# A minibinder against a bacterial helix-turn-helix transcriptional regulator

## The starting design

The starting design, a 73-residue minibinder, rested against a bacterial helix-turn-helix transcriptional regulator through one loop and its first helix. All structures and outcomes here were computationally predicted, and none was measured experimentally.

Target: MTDTVRDIFLAFVRVHILYHAAHERIFGAGMAEELGRHGYTLSPGTLYPLLHRLELEGLLVSESEVVGGKVRKYYVATDRGREVLAEIRPKLSELVGEALPHEPNAAARTKSSRTTRR

Starting design: MYEIISLEYYDQPIDFPAKELNDLEEMANYLSDEFDAPIRLYPDPENNGPGDPYTVYYFEVDGDRYYVRVREV

Here is the predicted structure of the unmutated complex.
């Protein structure tokens, strides 16, 4: 993976984090699992600095609670984080229209076919 | 037998399940797998009191320093 591709994917990861933090409380292990479902496998050495930077920039705010005698930190989007997500949305829509290939739909043509052909 | 009892980055606890490991070498290997990076543990006596039931180590990944508290189980 080139440095450019990695940077682009990490930008997508930041948007995923903002989106989920705007809709629910998130925590590191849960965010890692959620990103894995989207095809992003991040080590703690990548994920936690991203969360930390988003908090320093005022896009996330953290809360602490004790669960089973252990401190856990949760993140939620701030009002500024929600504004940033809203600013990003039209740019993503425009990019999707340009960047994604329009696959020819040859396999999607519907035909009456005998079941034994497959 | 050793256990990682906490892992921290910039005073933030990292969600990490308690893990029992046979020795420090196994611990460094475990952390190396989790961080997808080579890890070497260094003692951090400045953050240890003489009566503490644990030892503090640090390691670095991509220039970021992490702290781990380890105790014998």
């Amino acid at each position: 993976m080139t440095d450019t591709v990695r940077d682009i994917f990490l930008a997508f990861v930041r948007v995923h984090i903002l989106y989920h933090a705007a809709h629910e409380r998130i925590f590191g292990a849960g965010m890692a699992e959620e990103l894995g479902r989207h095809g992003y496998t991040l080590s703690p050495g990548t994920l936690y600095p991203l969360l930390h930077r988003l908090e320093l920039e005022g896009l996330l705010v953290s809360e602490s609670e004790v669960v089973g005698g252990k401190v856990r930190k949760y993140y939620v989007a701030t009002d500024r984080g929600r504004e940033v997500l809203a600013e990003i949305r039209p740019k993503l829509s425009e990019l999707v229209g340009e960047a994604l290939p329009h696959e020819p739909n040859a396999a999607a043509r519907t035909k009456s076919s005998r079941t034994t052909r497959r | 037998m050793y256990e990682i009892i906490s892992l921290e980055y910039y005073d933030q606890p990292i969600d990490f399940p308690a893990k029992e490991l046979n020795d420090l070498e196994e611990m460094a290997n475990y952390l190396s797998d989790e961080f997808d990076a080579p890890i070497r543990l260094y003692p951090d006596p400045e953050n240890n009191g003489p009566g503490d039931p644990y030892t503090v180590y640090y390691f670095e990944v991509d220039g970021d320093r992490y702290y781990v508290r380890v105790r014998e189980v």

Residues belong to the binder unless identified as the target's. In the loop, Y9 lay against the target's helical Y48, P49 and H52, with Y10 also on that histidine and I14 on that tyrosine. Q12 hydrogen-bonded to target H52, E55 and Y75 and touched target K73, while D15 formed a salt bridge with target R72. From helix 1, F35 covered target P44 and G45 and made a backbone hydrogen bond to target S43.

Each trial was compared with the current lead, initially this design. Its substitutions were carried forward only if it became the new lead.

## The loop and nearby strands

Trial 1, S6D+D64Y, was predicted to be deleterious. S6 had made no stable contact, and D64 only grazed target P49. The variant could not be placed reliably, and these sparse contacts do not explain why.

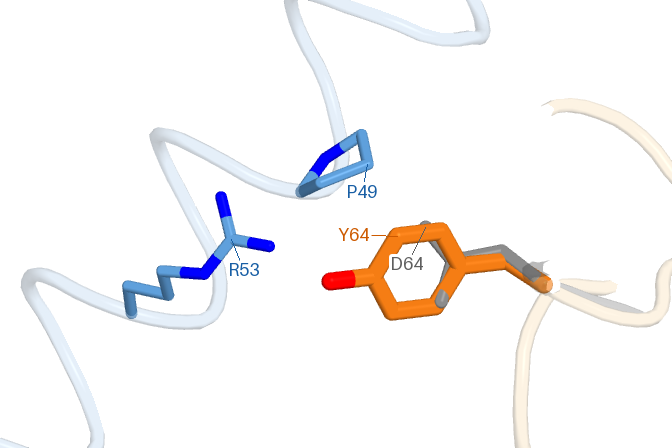
D64Y overlaid on the earlier pose near target P49 and R53, with the old side chain gray, the new one orange and target residues blue. Each close-up shows one of several predicted models, with close polar atoms joined by dashes; the text goes by what most predictions agree on, which may be fewer bonds.

In trial 2, Y9E+I14K, the modelled interface deteriorated. Both substitutions put charges where an aromatic or aliphatic side chain had met target Y48. No dependable pose emerged, perhaps because charged groups are costly to bury against a ring.

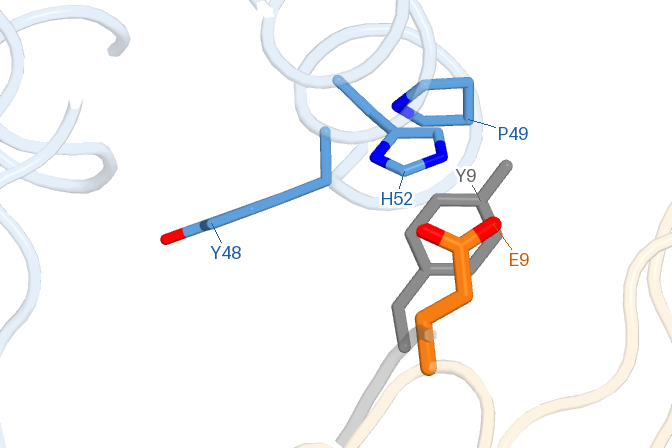
Y9E overlaid on the earlier pose, with target Y48, P49 and H52.

I14V+V68A, in trial 3, was predicted to be neutral. The smaller valine kept the contact with target Y48 and added target P44, while D64 settled against target P49. Position 68 had no stable contact either way.

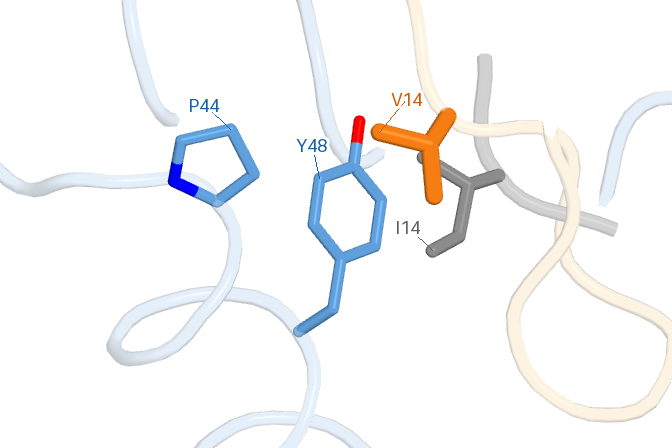
I14V beside target P44 and Y48.

Trial 4, Y9F+I14L, underperformed in silico. Removing a hydroxyl and moving a side-chain branch are conservative changes, yet the pose became uncertain. Shape may therefore matter as well as hydrophobicity around target Y48.

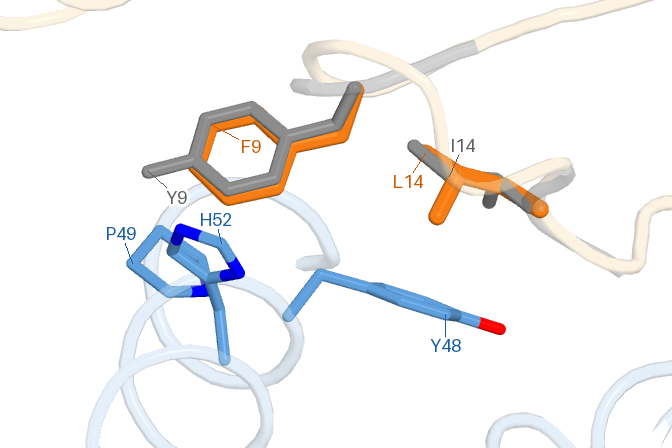
Y9F+I14L overlaid on the earlier pose, with target Y48, P49 and H52.

## Helix 1 and the loop

Trial 5 combined I14Y+F35N, for a predicted loss. Tyrosine added bulk beside target Y48, while asparagine replaced the ring covering target P44 and G45 with a small polar group. Either could explain the lack of a reliable pose.

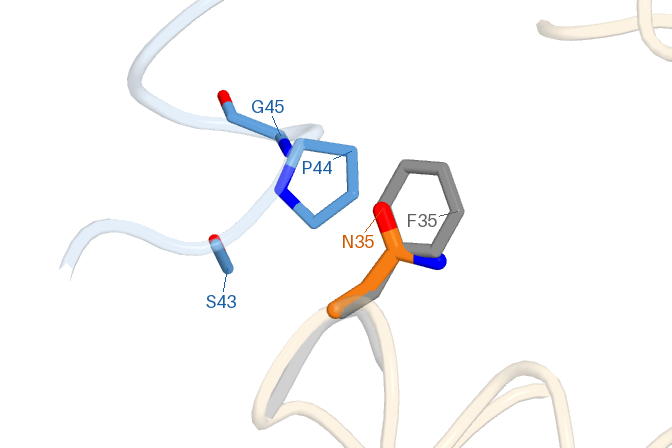
F35N overlaid on the earlier pose, with target S43, P44 and G45.

With Y10S+D15V+E34T in trial 6, the modelled interface deteriorated. The substitutions removed the ring on target H52 and the charge paired with target R72, and shortened a residue that skimmed target S43 and P44. The resulting pose was too uncertain to separate their effects.

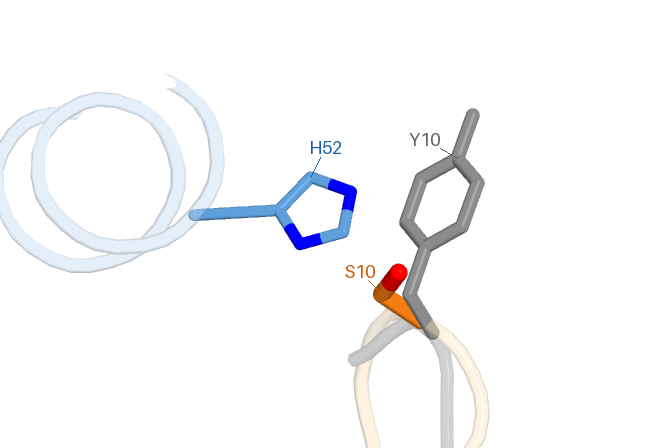
Y10S overlaid on the earlier pose beside target H52.

Trial 7, D15L+F35Y+Y66H, was predicted to be deleterious. Leucine could not form the salt bridge to target R72, and position 35 gained a hydroxyl near target P44 and G45. Y66 had only brushed the target. Without a trustworthy pose, the cause remained open.

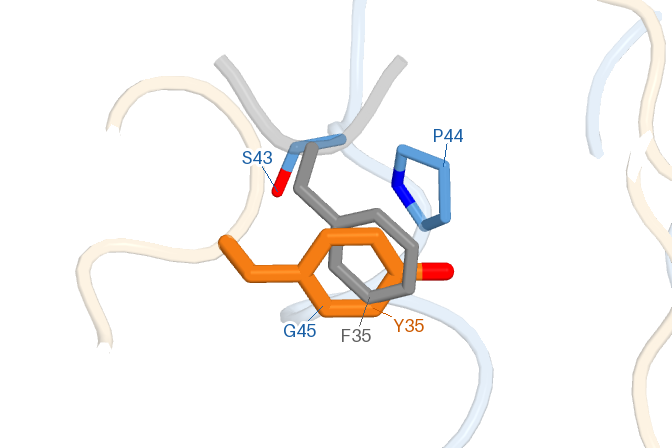
F35Y with target S43, P44 and G45.

## The target's strand and the start of its helix

Trial 8, P13S+I14V, gave a large predicted gain and became the current lead. P13 had scarcely reached the target. S13 lay against target K70 and hydrogen-bonded to the backbone of target V71, including a backbone-to-backbone bond. V14 touched target P44 and Y48, D11 gained a salt bridge with target K73, and D64 met target P49.

Because I14V had been neutral alongside V68A, serine was the likelier source of the gain, though it was never tested alone. Unlike proline, it has a backbone NH to offer a neighbouring strand.

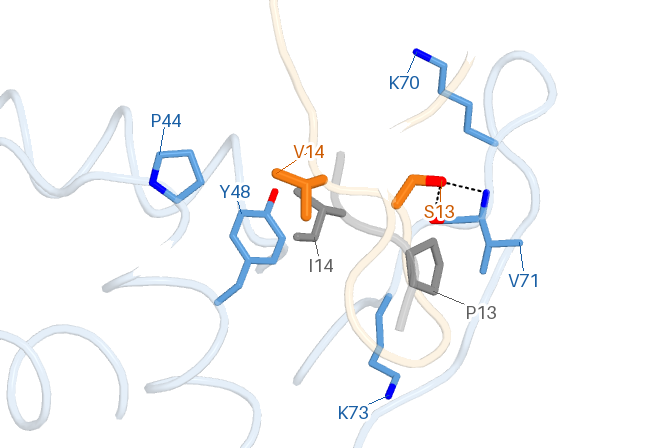
P13S+I14V with target P44, Y48, K70, V71 and K73.

In trial 9, E8I+E34L, the modelled interface improved, and both substitutions were kept. Where glutamate had made glancing contact, L34 packed against target P44, plausibly a better match for its nonpolar ring. Position 8 remained without stable contacts, although an indirect contribution could not be excluded.

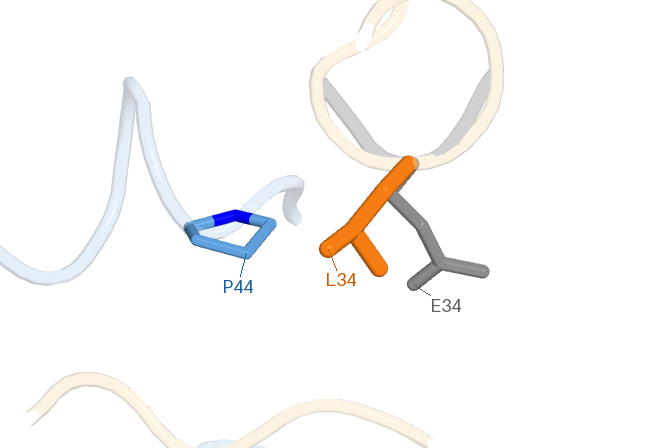
E34L beside target P44.

Trial 10, D15E+F16R, left the prediction essentially unchanged. In the current lead, D15 touched target A29 and made a backbone hydrogen bond to target Y48, but no longer paired with target R72. The longer E15 kept those contacts and restored the salt bridge, and D11 packed against target K73. However, R16 brought positive charge near target K70, which F16 had only grazed, so attraction and repulsion may have cancelled.

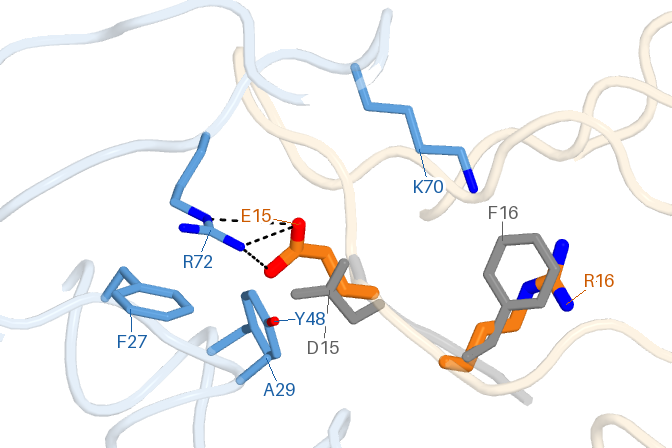
D15E+F16R with target F27, A29, Y48, K70 and R72.

## The surface around target Y48 and H52

Y9L+Y10D+V14L, in trial 11, produced a large predicted loss. Both rings on target H52 were removed, and leucine replaced the compact valine against target P44 and Y48. As in trial 4, a variant containing L14 had no dependable pose, though the lost rings were also plausible causes.

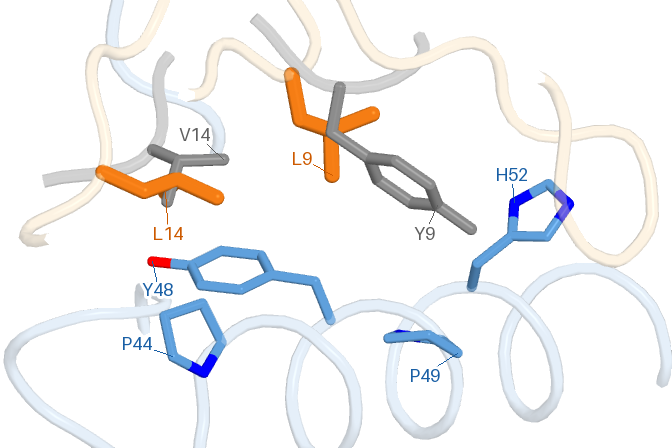
V14L+Y9L with target P44, Y48, P49 and H52.

Trial 12, S6D+Y9F+V56A, outperformed the current lead in silico and replaced it. F9 preserved tyrosine's contacts with target Y48, P49 and H52, so the hydroxyl appeared dispensable. D6 newly touched target K70, placing an acid near a base, while position 56 still had no stable contact. D11 packed against target K73, and D15 regained its salt bridge with target R72.

No single substitution could be credited. S6D and Y9F had each appeared in an earlier loss, which suggests that their partners, D64Y and I14L, or the earlier background had been responsible.

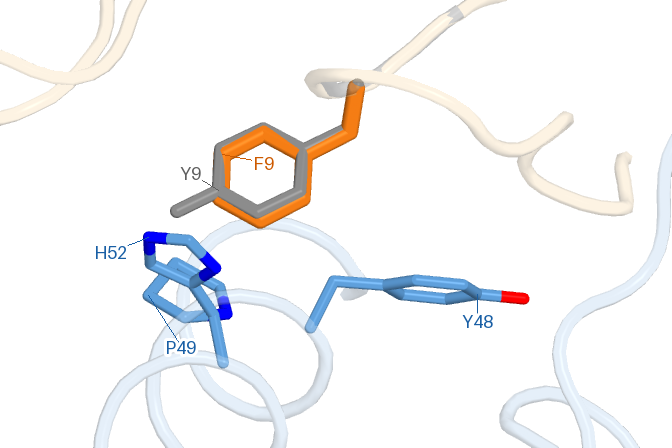
Y9F against target Y48, P49 and H52.

In trial 13, Q12G+V73I, the modelled interface deteriorated sharply and the pose became unreliable. Q12 had packed against target Y48 and K73 and hydrogen-bonded to target Y75. Glycine removes that side chain and loosens the backbone, making it a likelier cause than the change at V73, which had no stable contact.

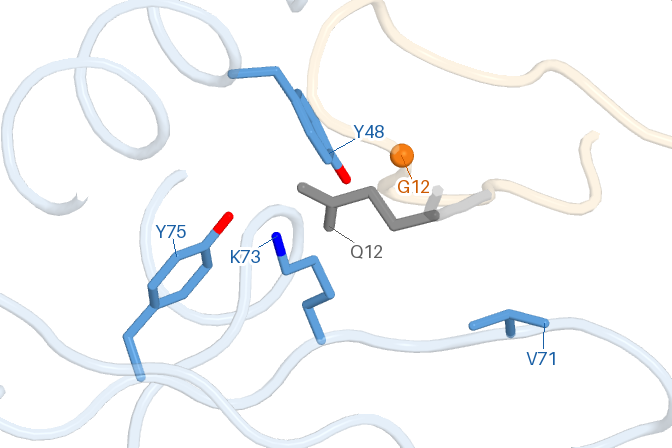
Q12G overlaid on the earlier pose, with target Y48, V71, K73 and Y75.

Trial 14, F9R+F35H, was predicted to be strongly deleterious. The phenylalanines on target Y48, P49 and H52 and on target P44 and G45 both gave way to more polar residues. No convincing pose remained, consistent with a preference for nonpolar rings at one or both sites.

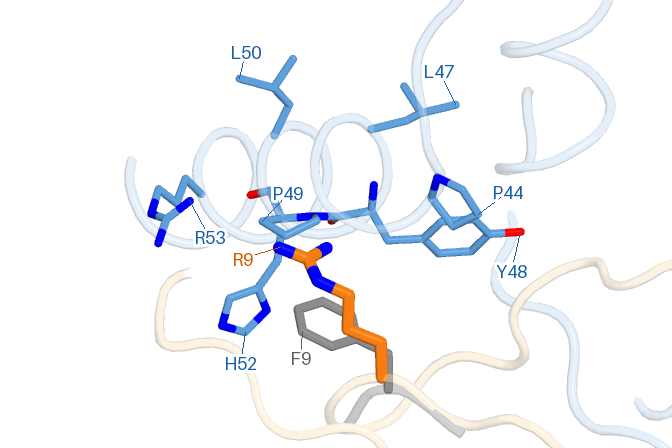
F9R overlaid on the earlier pose, with nearby target residues including Y48, P49, H52 and R53.

## The loop's polar contacts

Trial 15, Y10E+G49E+D62N, was predicted to be neutral. E10 still touched target H52, so a ring seemed unnecessary there. E10 and Q12 gained backbone-mediated hydrogen bonds with target K73, but D11 lost its contacts with that lysine and S13 lost a hydrogen bond to target V71. These changes may have balanced out. Positions 49 and 62 made no stable contacts.

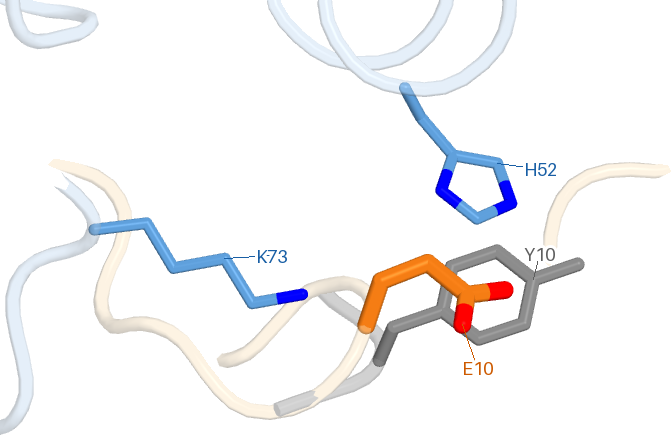
Y10E with target H52 and K73.

Y10E+Q12G+Y66F, in trial 16, underperformed badly in silico, with no reliable pose. Y10E had just been tolerated, and Y66 had barely met the target. Suspicion again fell on losing the glutamine that linked target Y48, K73 and Y75.

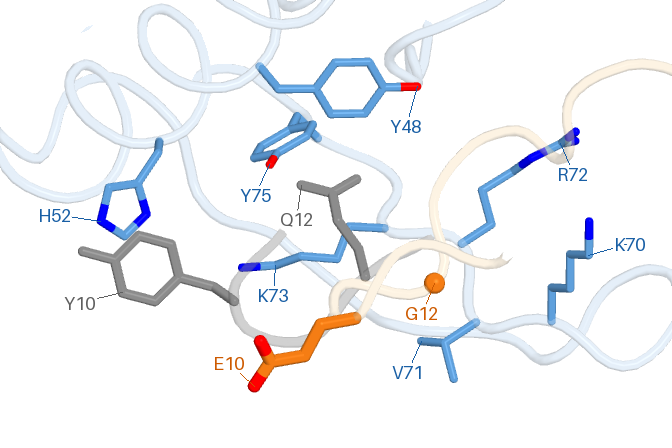
Q12G+Y10E overlaid on the earlier pose, with target residues including Y48, H52, K73 and Y75.

Trial 17, S13N+F35R, brought a large predicted loss. N13 retained serine's contacts with target K70 and V71. R35 hydrogen-bonded to the backbone of target G45 but gave up phenylalanine's packing and the bond to target S43. D6 gained a salt bridge with target K70, and Y10 a backbone hydrogen bond to target K73, while the salt bridges of D11 and D15 disappeared. The contacts pointed mainly to F35R, without isolating it.

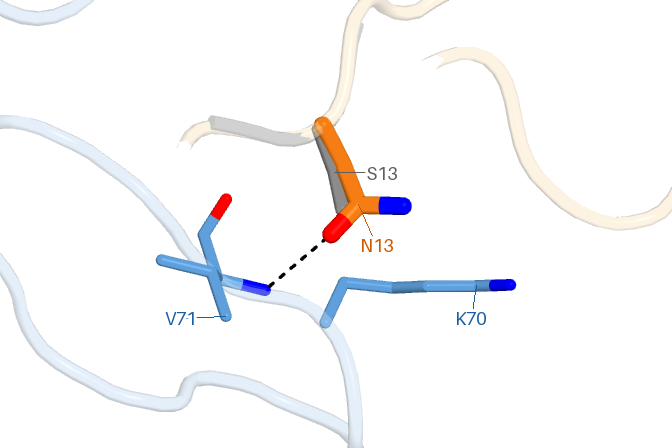
S13N beside target K70 and V71.

## What the target wants from a binder

The best design came from trial 12 and carried S6D, E8I, Y9F, P13S, I14V, E34L and V56A. It far outperformed the starting design in silico, with a confidently predicted interface.

Final design: MYEIIDLIFYDQSVDFPAKELNDLEEMANYLSDLFDAPIRLYPDPENNGPGDPYTAYYFEVDGDRYYVRVREV

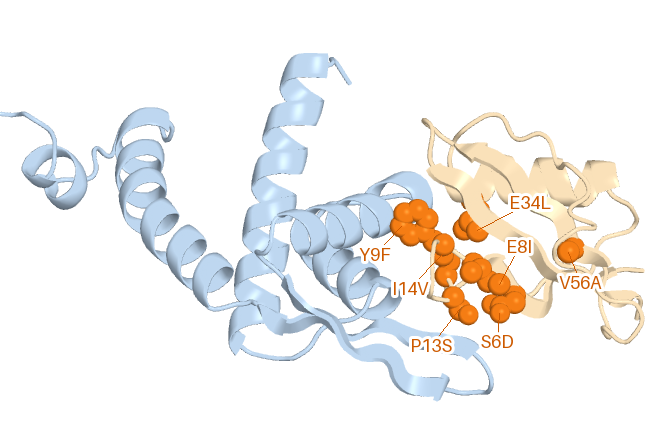
The final complex, with the target pale blue, the binder pale orange and side chains that differ from the start as orange spheres.

The predictions favor nonpolar cover for the target's helix: an aromatic ring at position 9 on target Y48, P49 and H52, a compact valine at 14 on target P44 and Y48, and leucine at 34 and phenylalanine at 35 around target P44 and G45.

Along the target's strands, they favor hydrogen bonding and complementary charge. Q12 reached target Y75, S13 paired with the backbone of target V71, and the backbone of I5 bonded to target K70. The acids D6, D11 and D15 met target K70, K73 and R72, respectively, while D64 paired with target R53 on the helix. Position 10 accepted either tyrosine or glutamate.

The predictions argue against glycine at 12, proline at 13, charge at 9, leucine or larger residues at 14, nonpolar residues at 15, and replacing F35. Because substitutions were always tested in combination, each of these preferences remains an inference.